The target is DNA gyrase subunit A from Microbacterium, possibly a single domain of it.

Target sequence: MTADRKNLLTRREIVAAYVAVLDRLDEFVQICATTQGGRDQVRAAVQDAFGLTEIPSEAVLTMQMHRLSPPERQKVRDELAALDAEIERNGY

Starting nanobody (VHH), numbered sequentially along the chain: EVQLVESGGGVVQPGGSLRLSCVASRIGYSIDVAAWYRQTPGNQRDWLATIISEELTQYADSVKGRFTVSRDNAKNTVYLQMNSLRPEDTALYYCRDFIDDYWGQGTLVTVSS

All structures and binding effects described here are predicted by computation, and none has been measured.

## Mutant 1: I99F

Ile99, in the binder's CDR3, packs against target Tyr18 and Arg67. The phenylalanine mutant ranks worse than the starting design. The ring keeps those contacts and reaches target Val15 and Val76, but binder Asp100 loses its salt bridge to Arg67, which passes to binder Asp97. The added bulk may displace the loop.

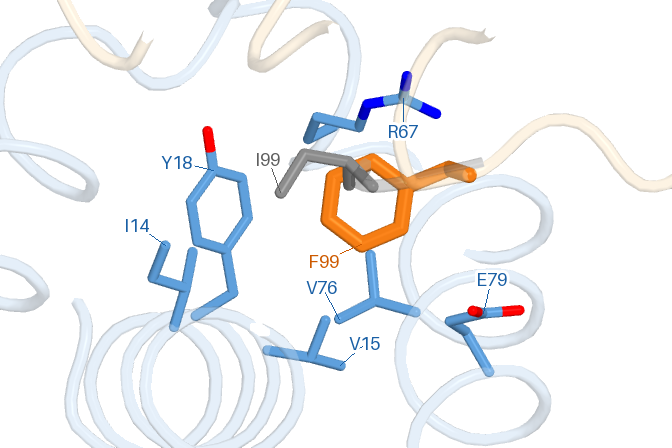
I99F near target Val15, Tyr18, Arg67 and Val76, with the old side chain gray, the new one orange and target residues blue. Throughout, dashed lines are the polar contacts of just the one model drawn; the text follows the consensus of the predictions, so the two can differ.

## Mutant 2: I52E

Ile52 in CDR2 rests on target Ile55, Glu58 and Ala59. With glutamate, predicted affinity is far lower. No reliable pose emerges, but a carboxylate plausibly suits neither this nonpolar patch nor the negative charge of Glu58.

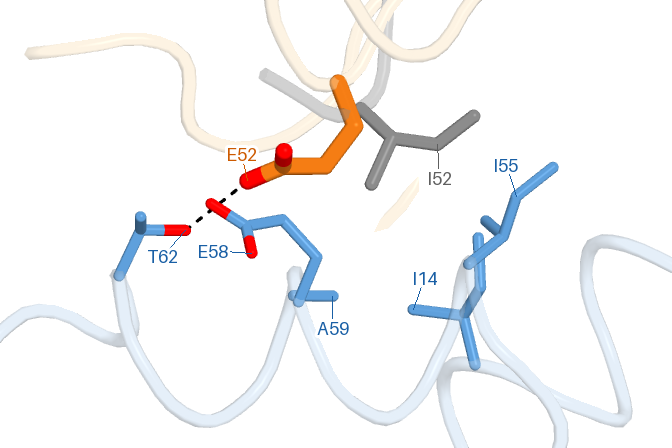
I52E near target Ile55, Glu58 and Ala59.

## Mutant 3: I99Y

Tyrosine replaces Ile99 against target Tyr18 and Arg67, and the mutant underperforms in silico. Both contacts survive, but hydrogen bonds from binder Asp32 to Tyr18 and binder Ser53 to target Glu58 disappear, while others form in the framework. A large ring seems to shift how the nanobody sits.

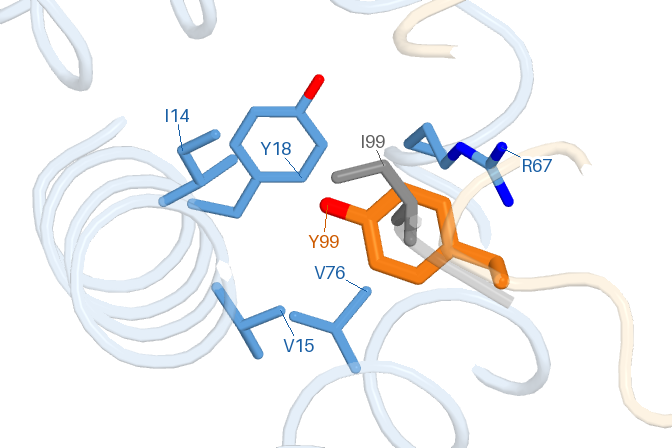
I99Y near target Tyr18 and Arg67.

## Mutant 4: E55R

Glu55 in CDR2 makes no stable contact with the target. Arginine here is expected to enhance affinity, and this mutant becomes the incumbent. Arg55 forms a salt bridge with target Asp40 and lies against target Arg39. Reversing the charge near Asp40 and target Glu58 probably outweighs repulsion from Arg39.

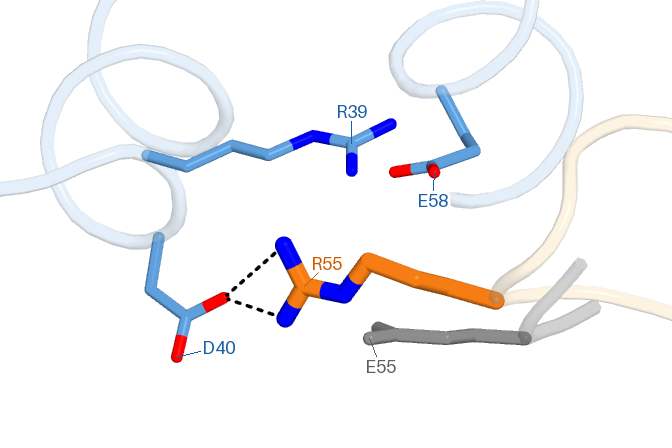
E55R near target Arg39, Asp40 and Glu58.

## Mutant 5: I99L

Ile99, which contacts target Tyr18 and Arg67, becomes its isomer leucine. The mutant ranks about level with the incumbent, which stays. Leu99 keeps Arg67 and trades Tyr18 for target Glu79. Similar size and hydrophobicity may make the exchange tolerable in this background.

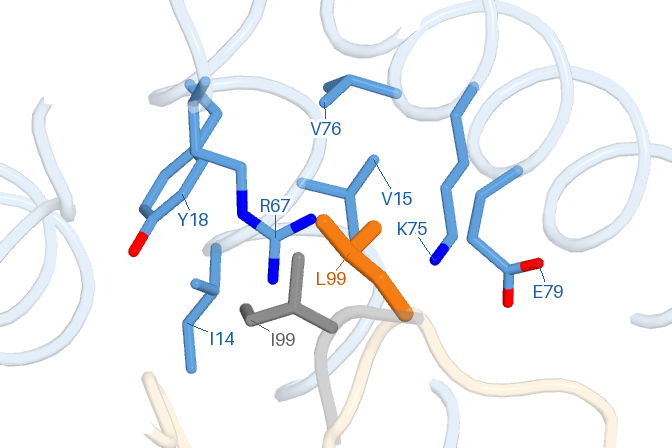
I99L near target Tyr18, Arg67 and Glu79.

## Mutant 6: S53V

Ser53 in CDR2 packs against target Glu58 and hydrogen-bonds to it. Valine is expected to reduce affinity sharply. It touches target Thr62 instead, and although binder Arg55 gains a salt bridge to Glu58, this apparently cannot replace the small hydroxyl-bearing side chain.

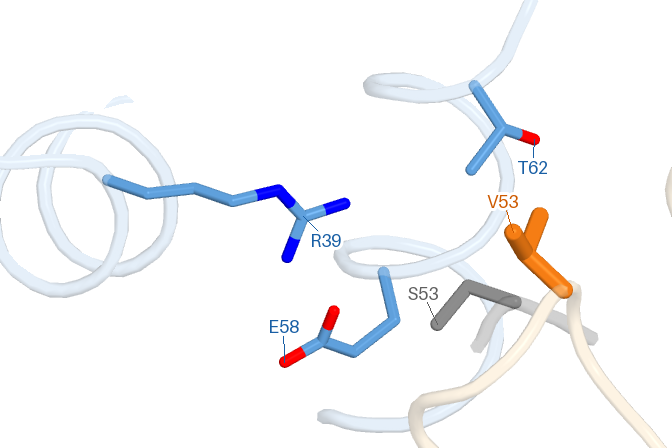
S53V near target Glu58 and Thr62.

## Mutant 7: I52V

Ile52, lying on target Ile55, Glu58 and Ala59, is shortened to valine. Predicted affinity is essentially unchanged, and the incumbent stands. Val52 loses Ile55 but holds the others, suggesting that a smaller β-branched side chain does most of the same work.

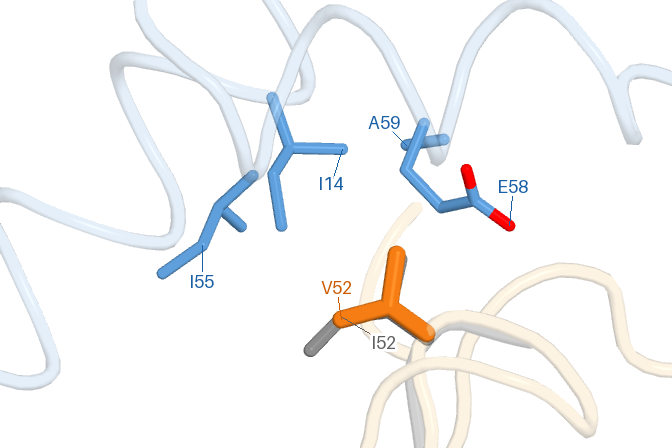
I52V near target Ile55, Glu58 and Ala59.

## Mutant 8: F98G

Phe98 in CDR3 covers Asn7, Arg11 and Ile14 on a target helix, and its backbone hydrogen-bonds to Arg11. The glycine mutant ranks worse. Gly98 only grazes Arg11 and target Val15, and the backbone bond is gone, so the ring probably both covers the helix and steadies the loop.

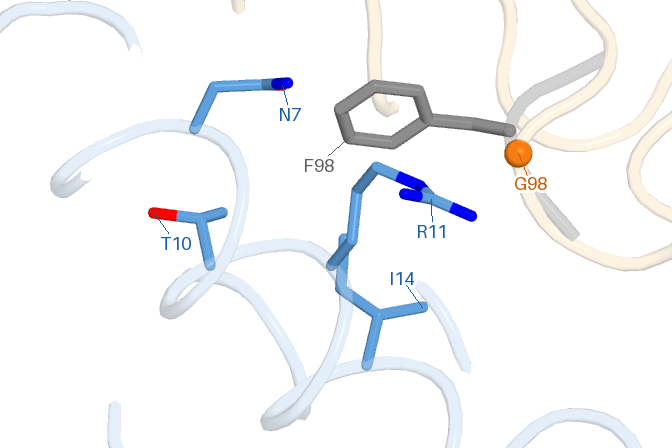
F98G near target Asn7, Arg11 and Ile14.

## Mutant 9: I99Q

Glutamine takes the place of Ile99 beside target Tyr18 and Arg67. This mutant underperforms badly in silico. Gln99 keeps both contacts and even hydrogen-bonds to Arg67, while binder Asp32 loses its bond to Tyr18. The new bond likely fails to repay the cost of burying a polar amide.

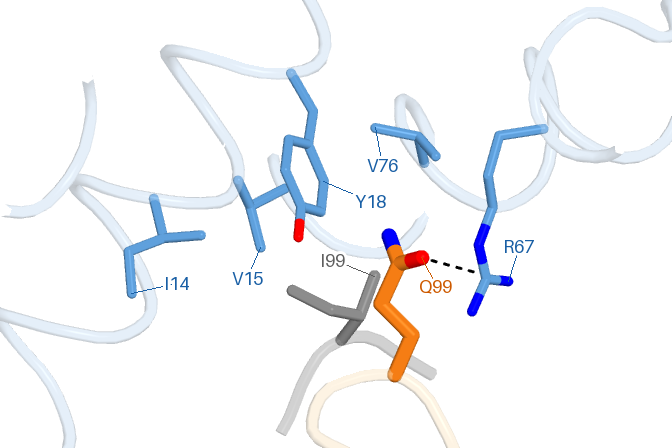
I99Q near target Tyr18 and Arg67.

## Mutant 10: F98W

Phe98, on target Asn7, Arg11 and Ile14, is enlarged to tryptophan. Predicted affinity is higher, giving a new incumbent that carries E55R and F98W. Trp98 preserves those contacts and the backbone bond to Arg11, and extends to target Thr10. Together with the glycine result, this suggests that the helix face rewards broad aromatic coverage.

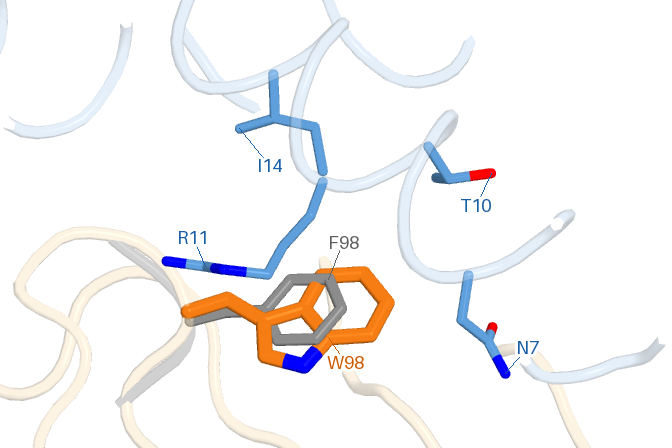
F98W near target Asn7, Thr10, Arg11 and Ile14.

## Mutant 11: D100G

Asp100 in CDR3 forms a salt bridge with target Arg67. The glycine mutant outperforms the incumbent in silico and replaces it, retaining E55R and F98W. The Gly100 backbone hydrogen-bonds to target Lys75. Meanwhile CDR1 rearranges: binder Tyr29 gains packing on target His66 and Arg67 and a hydrogen bond to Arg67, while some CDR1 bonds to target Gln64 and Tyr18 are lost. Glycine may let the loops settle more favorably, with binder Asp32 still balancing the charge of Arg67.

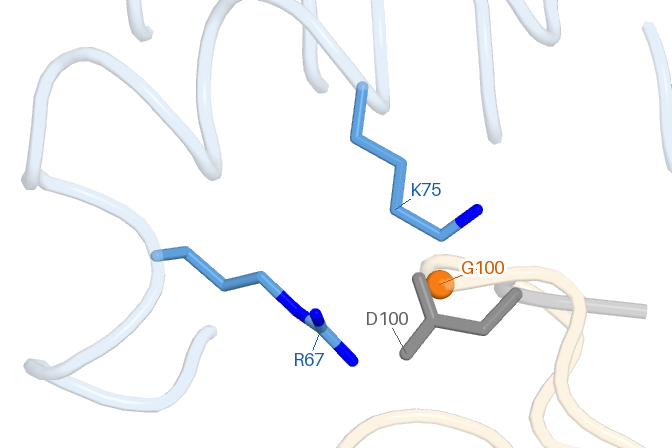
D100G near target Arg67 and Lys75.

## Mutant 12: D32Q

Asp32 in CDR1 touches target Tyr18, Met63, Gln64 and Arg67, hydrogen-bonding to the Gln64 backbone and forming a salt bridge with Arg67. With glutamine, predicted affinity is lower. Gln32 hydrogen-bonds to Tyr18 but gives up the salt bridge, the backbone bond and Met63, and binder Tyr29 loses His66 and Arg67 on the target. A short acidic side chain appears to organize this region.

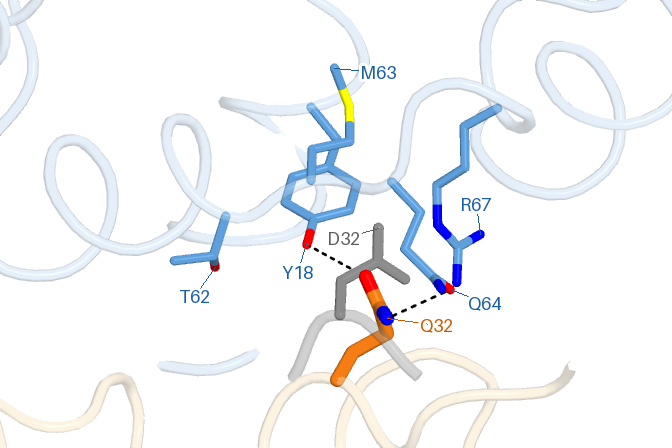
D32Q near target Tyr18, Met63, Gln64 and Arg67.

## Mutant 13: I52L

In the incumbent, Ile52 packs against target Ile14, Glu58 and Ala59, and its backbone hydrogen-bonds to target Thr62. Leucine ranks far worse. Only the Ile14 contact remains. Because valine was tolerated earlier, β-branched shape probably matters here, and hydrophobicity alone is not enough.

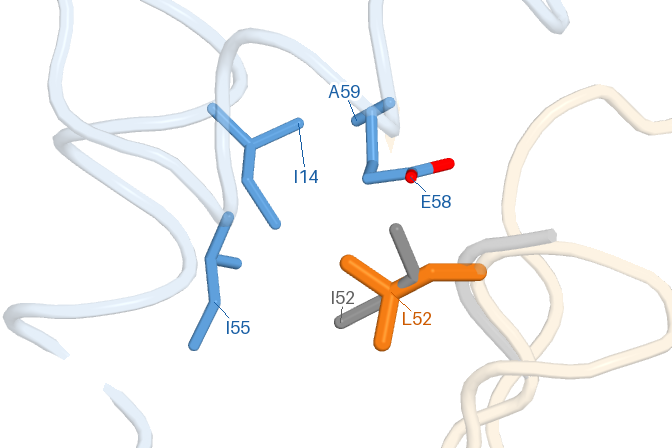
I52L near target Ile14, Glu58 and Ala59.

## Mutant 14: I99L

Leucine again replaces Ile99 against target Tyr18 and Arg67, now flanked by binder Trp98 and Gly100. In this setting it is expected to reduce affinity. Leu99 adds target Val15, but binder Tyr29 loses its packing on Arg67 and binder Ile52 its bond to target Thr62. The remodelled loop may be less forgiving of altered branching, so a neutral result need not transfer between backgrounds.

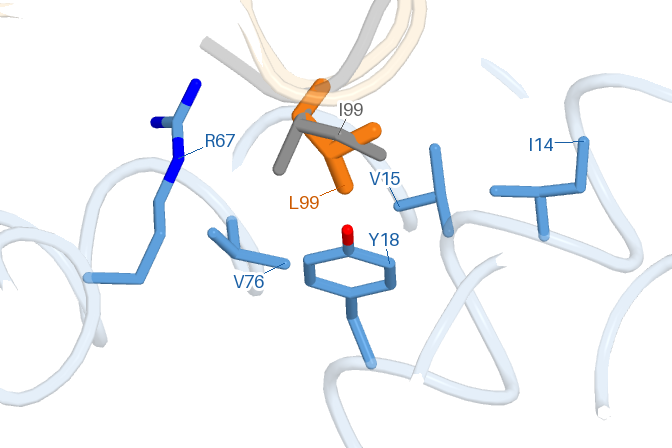
I99L near target Val15, Tyr18 and Arg67.

## Mutant 15: S30A

Ser30 in CDR1 lies against target Gln64, and its backbone hydrogen-bonds to target His66. Alanine leaves predicted affinity about the same and is not adopted. Both interactions persist, so the hydroxyl seems dispensable.

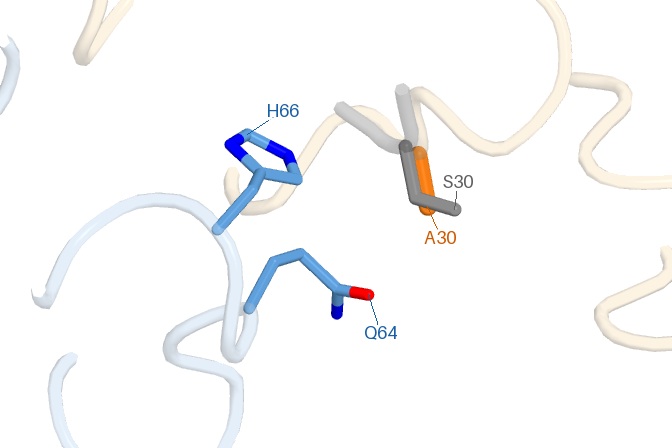
S30A near target Gln64 and His66.

## Mutant 16: Y102L

Tyr102 in CDR3 packs against target Lys75. The leucine mutant performs comparably in silico, and the incumbent remains. Leu102 has no lasting contact with the target, which implies that the tyrosine's packing contributes little.

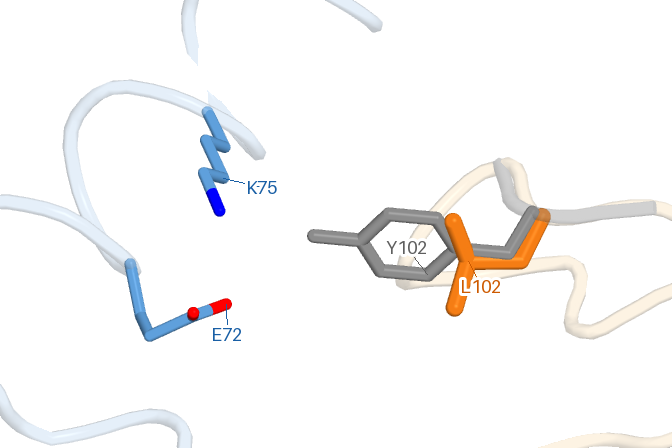
Y102L near target Glu72 and Lys75.

## Mutant 17: R96F

Arg96 in CDR3 sits close to the like-charged target Arg11. Phenylalanine ranks about the same and is not carried forward. It removes the apparent repulsion and packs against Arg11, and the contacts do not explain why this brings no gain.

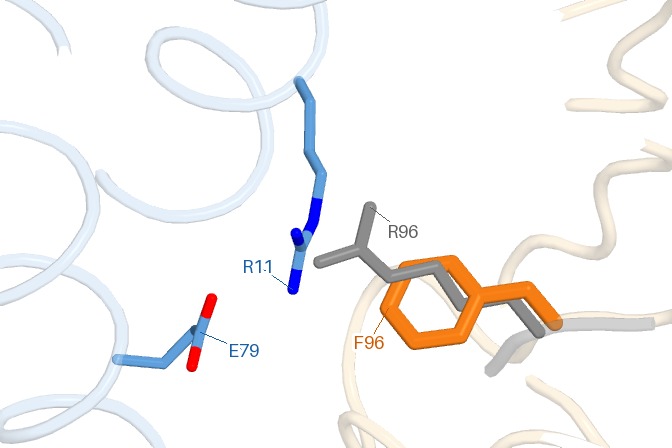
R96F near target Arg11 and Glu79.

## Final design and target preferences

The best design carries E55R, F98W and D100G. It ranks far better than the starting nanobody, and its interface is predicted with confidence.

Final sequence: EVQLVESGGGVVQPGGSLRLSCVASRIGYSIDVAAWYRQTPGNQRDWLATIISERLTQYADSVKGRFTVSRDNAKNTVYLQMNSLRPEDTALYYCRDWIGDYWGQGTLVTVSS

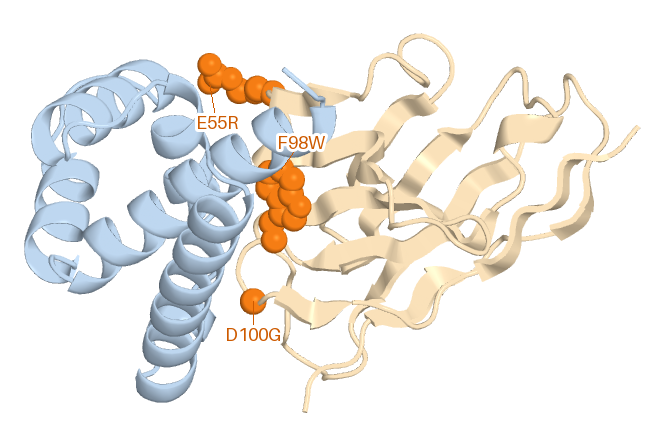
The final complex, with the target pale blue, the binder pale orange and side chains that differ from the start as orange spheres.

The predictions favor a large aromatic residue at binder position 98, covering target Asn7, Arg11 and Ile14, and isoleucine at 99 against target Tyr18 and Arg67. Glycine is preferred to aspartate at 100, where the backbone meets target Lys75. In CDR1, they favor keeping Asp32 paired with target Arg67. In CDR2, they favor a β-branched hydrophobic residue at 52 against target Glu58 and Ala59, serine at 53 to hydrogen-bond with Glu58, and arginine at 55 to pair with target Asp40 and Glu58. Binder positions 30, 96 and 102 tolerate the substitutions tried.

The changes to avoid, on these predictions, are glutamate or leucine at binder position 52, valine at 53 and glutamine at 99, which carry the largest penalties. Aromatic rings at 99, leucine there in the final loop, glycine at 98 and glutamine at 32 are also disfavored.